# Reshaping a helical minibinder against a Rho-GAP domain

Target, a Rho-GAP domain-containing protein from Euteleosteomorpha: MLNHIVLTAACCLFIQSDSSSVKILRQGAKVSPEPIIQTLVTESEAMVKCVFGVALETLKEDGQMVCGIPLVLKDMVEYLDNNGMNHRGLFRLCGSVARMRQLRQRWDKGERVDLQHEADVSTVASLLKLFLRELPVPIVPEAQRKQLILSLTGTNKSWSSLRENLCHFPNDNLTILSYLIYFLSRVATHSQSNHMPMENLATIFGPCIFQ

Starting binder, 73 residues: NALFYFLLLFLLKKLGKPLEKFFDNVLNDDDPDAFDRFFEAFADDDDDDDDDDDDDDDDEFILSMIRKYAKRL

Computed backbone of the complex, before any changes:
């Protein structure tokens, strides 16, 4: 029995193949163009599909998610998995502000960004943090954060309380949180070379995830 | 923010290893239902052997800090 949830997790880890159905997003370009006039008029209207500072629900409606994970988040995490795990000071060292803004603006204009050729580890790490901080609703929304705190600090604090609380998260929020915890746990296993144990990661990502 | 630090630290310490095993199983395609069973285990009381973790003292410290900083809300 294949389940959409199992397929979601597999897709998030194995969507490296660019032959996936994601490329079907090009259907918006099939409209017959009126070259001169359309260029002047449509430029501001065609660039509505932002990626940063956009709610998860909007990203999903715009085809900017795969298996519950934002495409931009998946691209950044995979880049760091492949290039950043042994990078000294990963997430602690800031990338170029100018380069971050340039790449962010290209994503927000709907342009393709090839991180392997256009970015470096510090830039991508900074963009990952920026993406999380700019979400209108954090990965762990305020209501779920309060419930989590109550379950952890109340008289019935236990693993079953944590499990029950997490199971009531919206599916996409839970999927993204799980993906991030998995990624950060792997970063911490390379702490001997990157100097980023769980404590350092919690310092940096706590605000990004909980706001 | 100290509250967010301790919340994430707790999640990393408690969920990190289970999620590594889960995603490793998915990658190996050994268990196509693994994701459903992972989250079902979080809803089920029967699947809990973690009260015997050798890090119980660290857990109580982190929880006490969450309690402390939650009062400042």
């Amino acid at each position: 029995m294949l389940n959409h949830i199992v397929l979601t997790a597999a897709c998030c880890l194995f969507i490296q193949s660019d032959s996936s159905s994601v490329k079907i997003l090009r259907q918006g370009a099939k409209v017959s163009p009126e070259p001169i006039i359309q260029t002047l008029v449509t430029e501001s209207e065609a660039m509505v599909k932002c990626v940063f500072g956009v709610a998860l629900e909007t990203l999903k409606e715009d085809g900017q998610m795969v298996c519950g994970i934002p495409l931009v988040l998946k691209d950044m995490v995979e880049y760091l998995d492949n290039n950043g795990m042994n990078h000294r000071g990963l997430f602690r060292l800031c990338g170029s502000v100018a380069r971050m803004r340039q790449l962010r603006q290209r994503w927000d204009k709907g342009e393709r960004v090839d991180l392997q050729h256009e970015a470096d580890v510090s830039t991508v790490a900074s963009l990952l943090k920026l993406f999380l901080r700019e979400l209108p609703v954090p990965i762990v929304p305020e209501a779920q954060r309060k419930q989590l705190i109550l379950s952890l600090t109340g008289t019935n604090k236990s693993w079953s309380s944590l499990r029950e609380n997490l199971c009531h998260f919206p599916n996409d929020n839970l999927t993204i949180l799980s993906y991030l915890i998995y990624f950060l746990s792997r970063v911490a296993t390379h702490s001997q070379s990157n100097h980023m144990p769980m404590e350092n990661l919690a310092t940096i990502f706590g605000p990004c995830i909980f706001q | 923010n100290a509250l967010f630090y301790f919340l994430l630290l707790f999640l990393l310490k408690k969920l990190g290893k289970p999620l590594e095993k889960f995603f490793d199983n998915v990658l190996n395609d050994d268990d196509p239902d693994a994701f459903d069973r992972f989250f079902e285990a979080f809803a089920d009381d029967d699947d809990d052997d973690d009260d015997d973790d050798d890090d119980d003292d660290d857990d109580e410290f982190i929880l006490s800090m969450i309690r402390k900083y939650a009062k400042r809300l």

The site was largely helical and hydrophobic. The binder's first helix lay across target I149, I181, Y182 and the stretch from M198 to F210. Its second helix reached target R163, and its third met target L152 and T153.

All structures and effects on binding came from computational prediction, not from experiment. Each mutant was built on the best design so far, called the template.

## 1. L7M, E20S, F23W, D44E

With L7M, E20S, F23W and D44E, the binder was predicted to be about as tight as the template, which was retained. M7 exchanged target R145 for L148. The short S20 lost glutamate's hydrogen bond to target S185, while W23 left target A9 and L13 for Y179, keeping Y182. Loop position 44 made no lasting contact either way. Gains and losses may have cancelled.

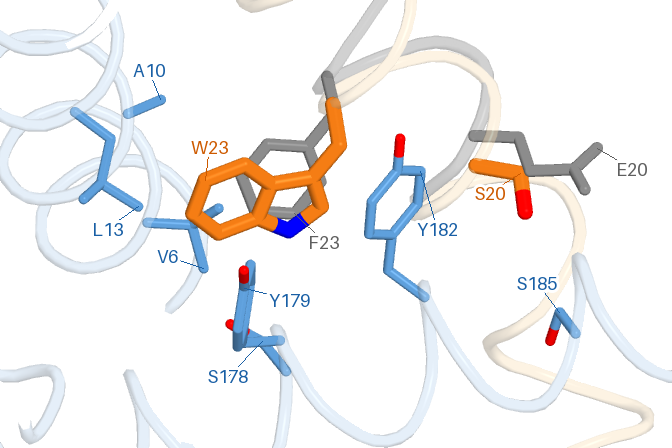
F23W and E20S near target Y179, Y182 and S185, with old side chains gray, new ones orange and target residues blue. In every panel, a dashed line is a polar contact in that particular model; the description keeps to bonds found in a majority of the models.

## 2. F10Y, A43M

The F10Y, A43M variant seemed, in prediction, to bind more strongly, and became the template. Y10 lay against target L152 as phenylalanine had. In the second helix, A43 had only grazed target R163, whereas the longer methionine packed against R163 and C167. That added reach was the likelier benefit, although the pose shifted and neither change was tested alone.

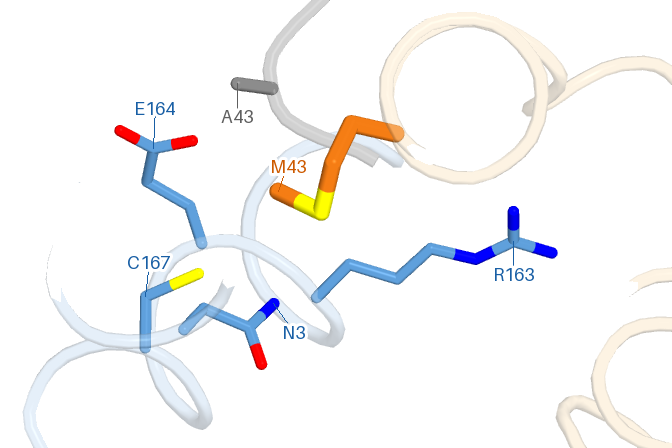
A43M near target R163 and C167, with the old binder laid onto the new pose.

## 3. F4Y, P18R, R67K

The F4Y, P18R, R67K variant's predicted affinity increased, and all three changes were carried forward. Y4 kept most of phenylalanine's partners, including target R145 and F210. P18 had scarcely reached target R163, but R18 packed on target W159. Arginine can lie favorably against an indole ring, and removing proline may have steadied the helix. K67 stayed on target T153. The pose moved, and credit could not be divided.

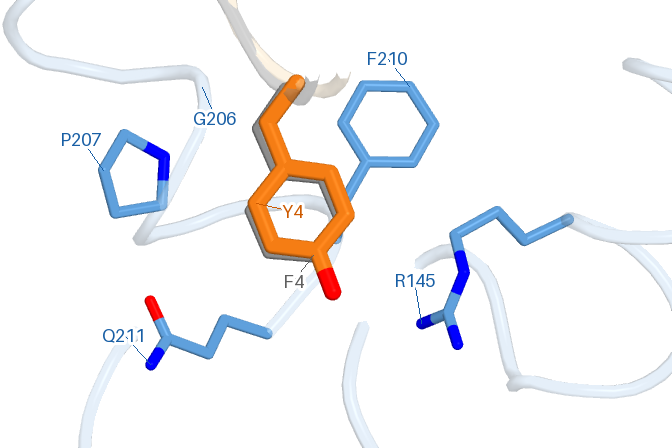
F4Y among target R145, G206, P207, F210 and Q211.

## 4. L15F, K17L, F23Y

In the L15F, K17L, F23Y variant, the binder's modelled hold was weaker, so the template stood. F15 exchanged target I181 for L162, and L17 left target M198 for S185, R186 and T189. Y23 lost phenylalanine's packing on target L13 and Y182. In the shifted pose, binder R18 also came off target W159, so the cost may have been spread along the helix.

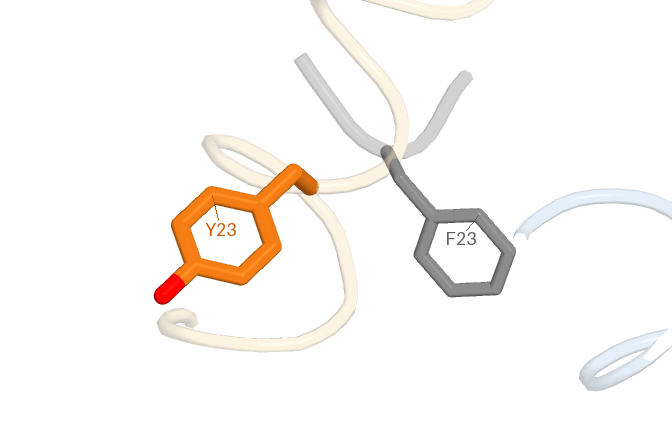
F23Y, with the old binder laid onto the new pose and no target residue close enough to draw.

## 5. L15A, L19Y, E20R

L15A, L19Y and E20R gave a binder predicted to be as tight as the template, and were not adopted. The small A15 lost target I181, but Y19 picked it up and hydrogen-bonded to target S178, possibly compensating. R20 kept the hydrogen bond to target S185 and reached T189. Position 20 therefore appeared not to need a negative charge.

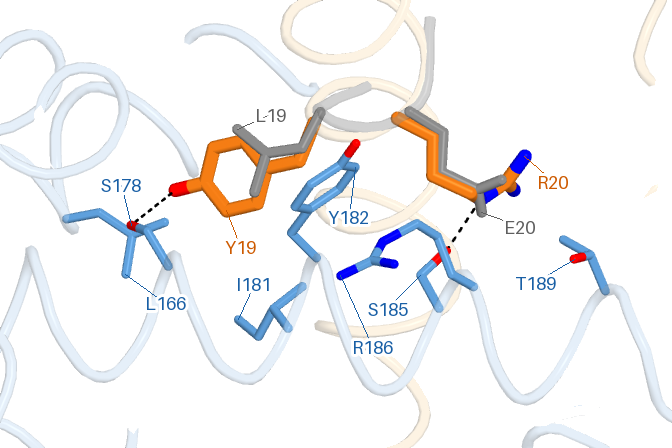
E20R and L19Y near target S178, I181, Y182, S185 and T189.

## 6. L11I, F35Q, F39N

The L11I, F35Q, F39N variant was predicted to bind less strongly and was set aside. I11 kept target L162 and I181 but lost L177. In the second helix, Q35 only brushed target V6, much as F35 had, and position 39 moved from target V6 to L2. Replacing two aromatic rings with polar amides may have loosened the binder's own packing, but the contacts did not single out a cause.

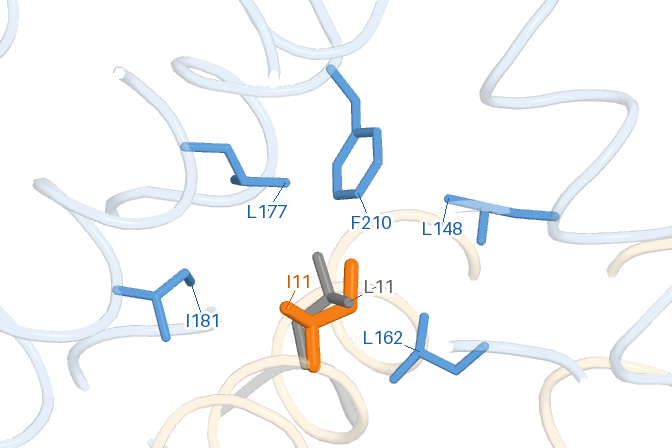
L11I among target L148, L162, L177, I181 and F210.

## 7. Y4M, K13E, K14R, R18L

The Y4M, K13E, K14R, R18L variant's computed affinity decreased, leaving the template in place. M4 retained target G206 and F210 but lost R145 and Q211, suggesting that a flexible chain covered this patch less well than a ring. L18 left target W159 for C11, I15 and L162 as the pose shifted. R14 settled onto target W159 and L162, while position 13 remained marginal.

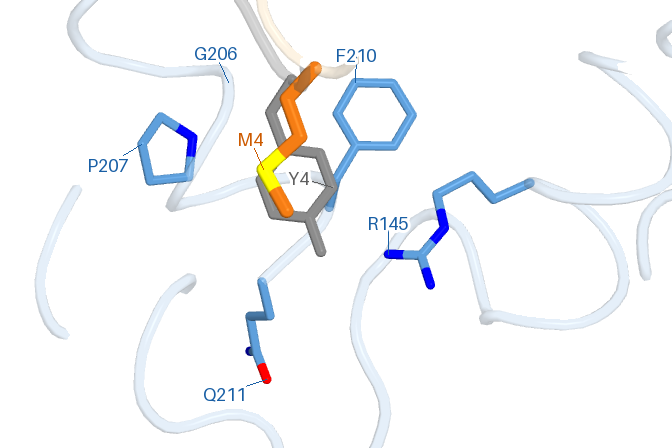
Y4M near target R145, G206, F210 and Q211.

## 8. L3Y, L15A, R18N, L19F

In the L3Y, L15A, R18N, L19F variant, the predicted hold was far weaker, and the changes were dropped. Y3 and N18 gained hydrogen bonds to target R145 and W159, respectively. However, F19 left target Y182, and both A15 and binder L11 lost target I181, with L11 also losing L177. New polar bonds apparently could not replace that hydrophobic packing. L15A had been tolerated in mutant 5, so it was unlikely to be the whole explanation.

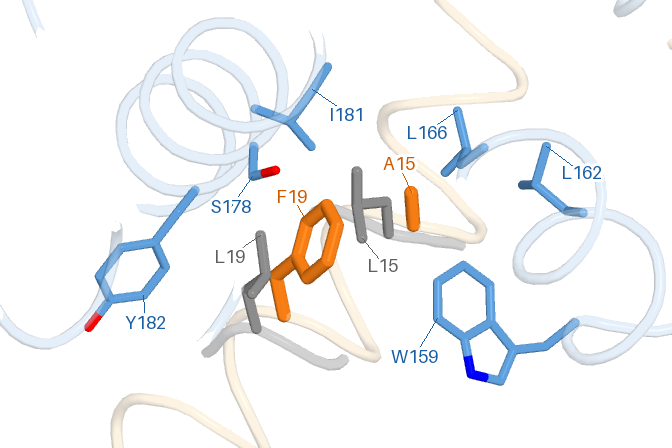
L19F and L15A near target W159, S178, I181 and Y182.

## 9. L9F, F22M, D45N, A70V

L9F, F22M, D45N and A70V produced a binder predicted to be looser than the template, and none was kept. F9 added target A202, V70 closed onto target I149, and position 22 stayed off the target. In the loop, neutral N45 replaced aspartate's salt bridge to target R163 with a hydrogen bond. Losing that charge pair may have outweighed the added packing.

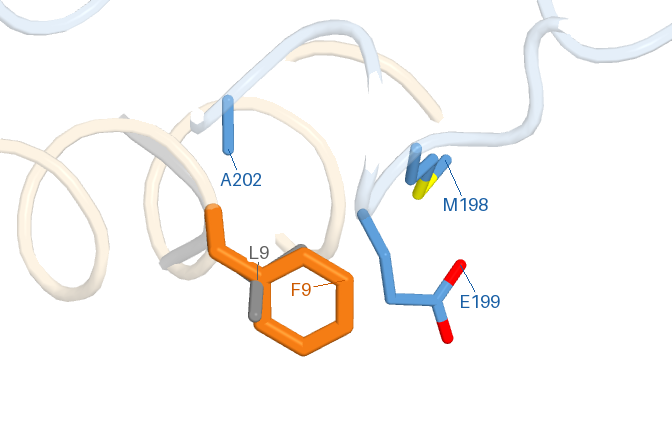
L9F beside target M198, E199 and A202.

## 10. F23N, F35L

The F23N, F35L variant seemed to bind less strongly in the model and was not pursued. N23 hydrogen-bonded to target Y182 but lost target L13, while L35 turned a marginal position into a contact with target L25. The pose shifted. A small polar amide was plausibly a poor substitute for phenylalanine between those leucine and tyrosine side chains.

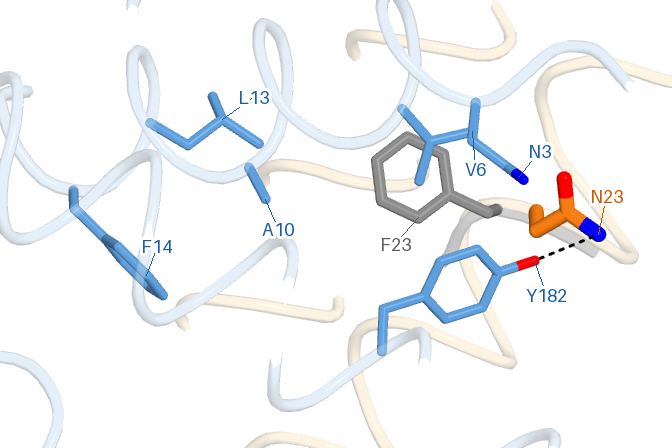
F23N near target L13, F14 and Y182.

## 11. F42E, L63F

The F42E, L63F variant's predicted affinity fell sharply, and the template was kept. F42 had packed on target W159 and made a backbone hydrogen bond to it. E42 lost both and met target F14 in a shifted pose, while neighboring M43 lost target R163. F63 kept target L152 and added K157. Putting a charge in place of the ring on W159 was the more plausible cause.

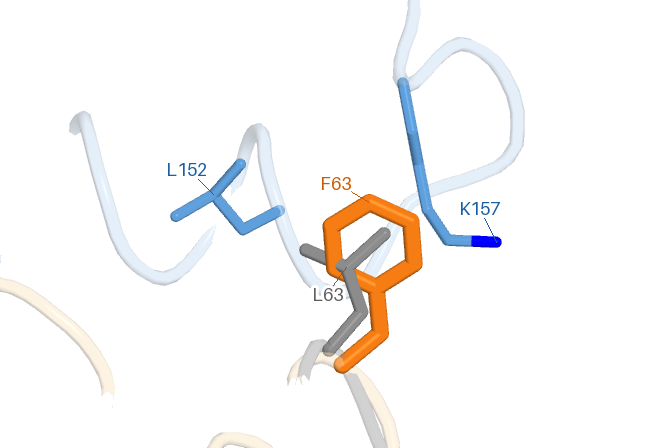
L63F beside target L152 and K157.

## 12. F22S, D45Y

In the F22S, D45Y variant, the computed hold was weaker, so neither change was retained. Position 22 again made no stable target contact. Y45 gave up the salt bridge to target R163 and packing on S160, only skimming W159, and binder M43 also lost its packing on R163. With mutant 9, this suggested that the acidic side chain mattered.

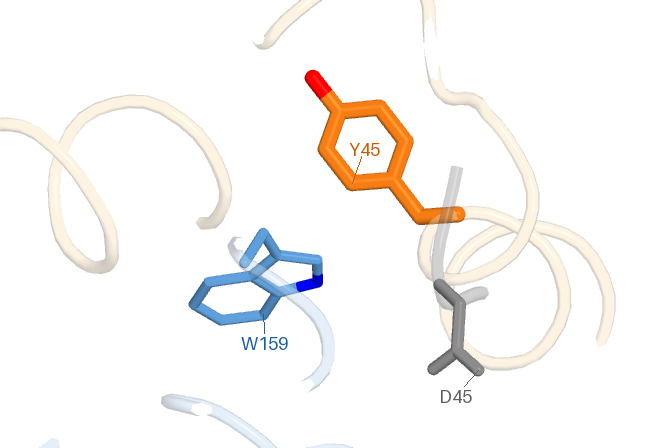
D45Y near target W159, with the old binder laid onto the new pose.

## 13. L11W, R18K, L19K

L11W, R18K and L19K gave a binder predicted to be far looser, and were discarded. No reliable pose emerged, so the new contacts were unknown. In the template, L11 sat among target L162, L177 and I181, R18 lay on W159, and L19 met S178 and Y182. Tryptophan may have overcrowded position 11, and lysine may have put charge into the hydrophobic face at 19.

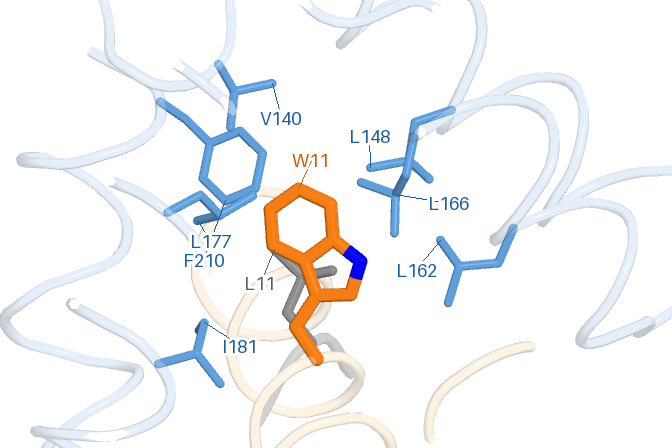
L11W near target L148, L162, L177 and I181.

## 14. Y4W, F23V, P32T, D45W

The Y4W, F23V, P32T, D45W variant was predicted to bind less strongly and did not replace the template. W4 traded target Q211 for P207, the smaller V23 lost target L13, and T32 sat clear of the target. W45 packed on target W159 and made a backbone hydrogen bond to R163, but the salt bridge was gone. The pose shifted, and these losses could not be separated.

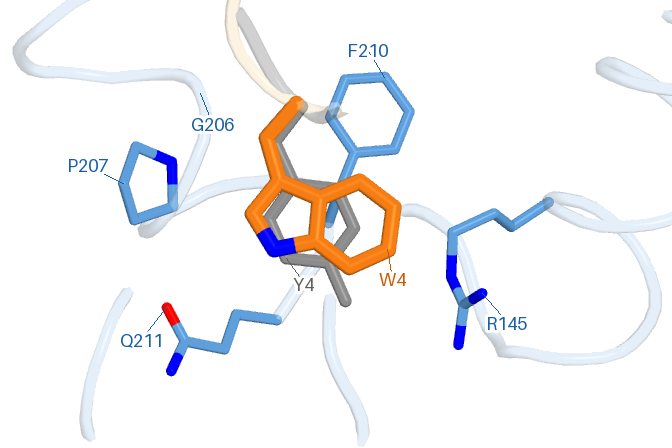
Y4W among target R145, G206, P207, F210 and Q211.

## 15. L8F, L11I, E20M, F38N

The L8F, L11I, E20M, F38N variant's predicted affinity increased, making it the template. F8 kept leucine's contacts with target A202, F205, G206 and I209 and also reached I181, L184 and F210, apparently filling the pocket more completely. I11 kept target I181 and exchanged L162 and L177 for L148. M20 preserved its packing without the hydrogen bond to target S185, and position 38 stayed off the target. L8F was the likeliest contributor, though it was not isolated.

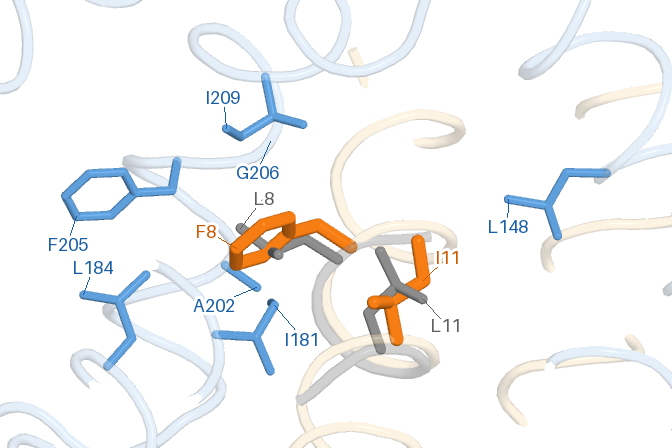
L8F and L11I among target L148, I181, L184, A202, F205, G206 and I209.

## The resulting design

The best design was mutant 15, which included the changes from mutants 2 and 3 and was predicted to bind far better than the start.

Final sequence: NALYYFLFLYILKKLGKRLMKFFDNVLNDDDPDAFDRNFEAFMDDDDDDDDDDDDDDDDEFILSMIKKYAKRL

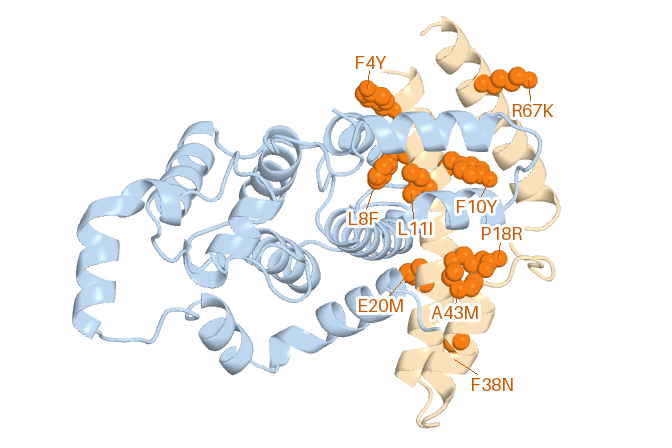
The whole final complex, with the target pale blue, the binder pale orange and side chains that differ from the start as orange spheres.

## What this target wants

Because changes came in groups, preferences at single positions remained inferences. The predictions favored a hydrophobic first helix, with phenylalanine at 8 in the pocket around target F205 and medium aliphatic side chains at 7, 9, 11, 12, 15 and 19. Tyrosine suited position 4, where it finally hydrogen-bonded to target R145. Phenylalanine suited 23, against target Y182, while position 20 tolerated varied chemistry.

Around target W159 and R163, the predictions favored arginine at binder position 18, phenylalanine at 42, methionine at 43 and aspartate at 45. Binder Y10 and L63 covered target L152.

They argued against neutralizing 45, placing charge at 19 or 42, putting tryptophan at 11, shrinking 23, or giving up hydrophobic packing for extra hydrogen bonds.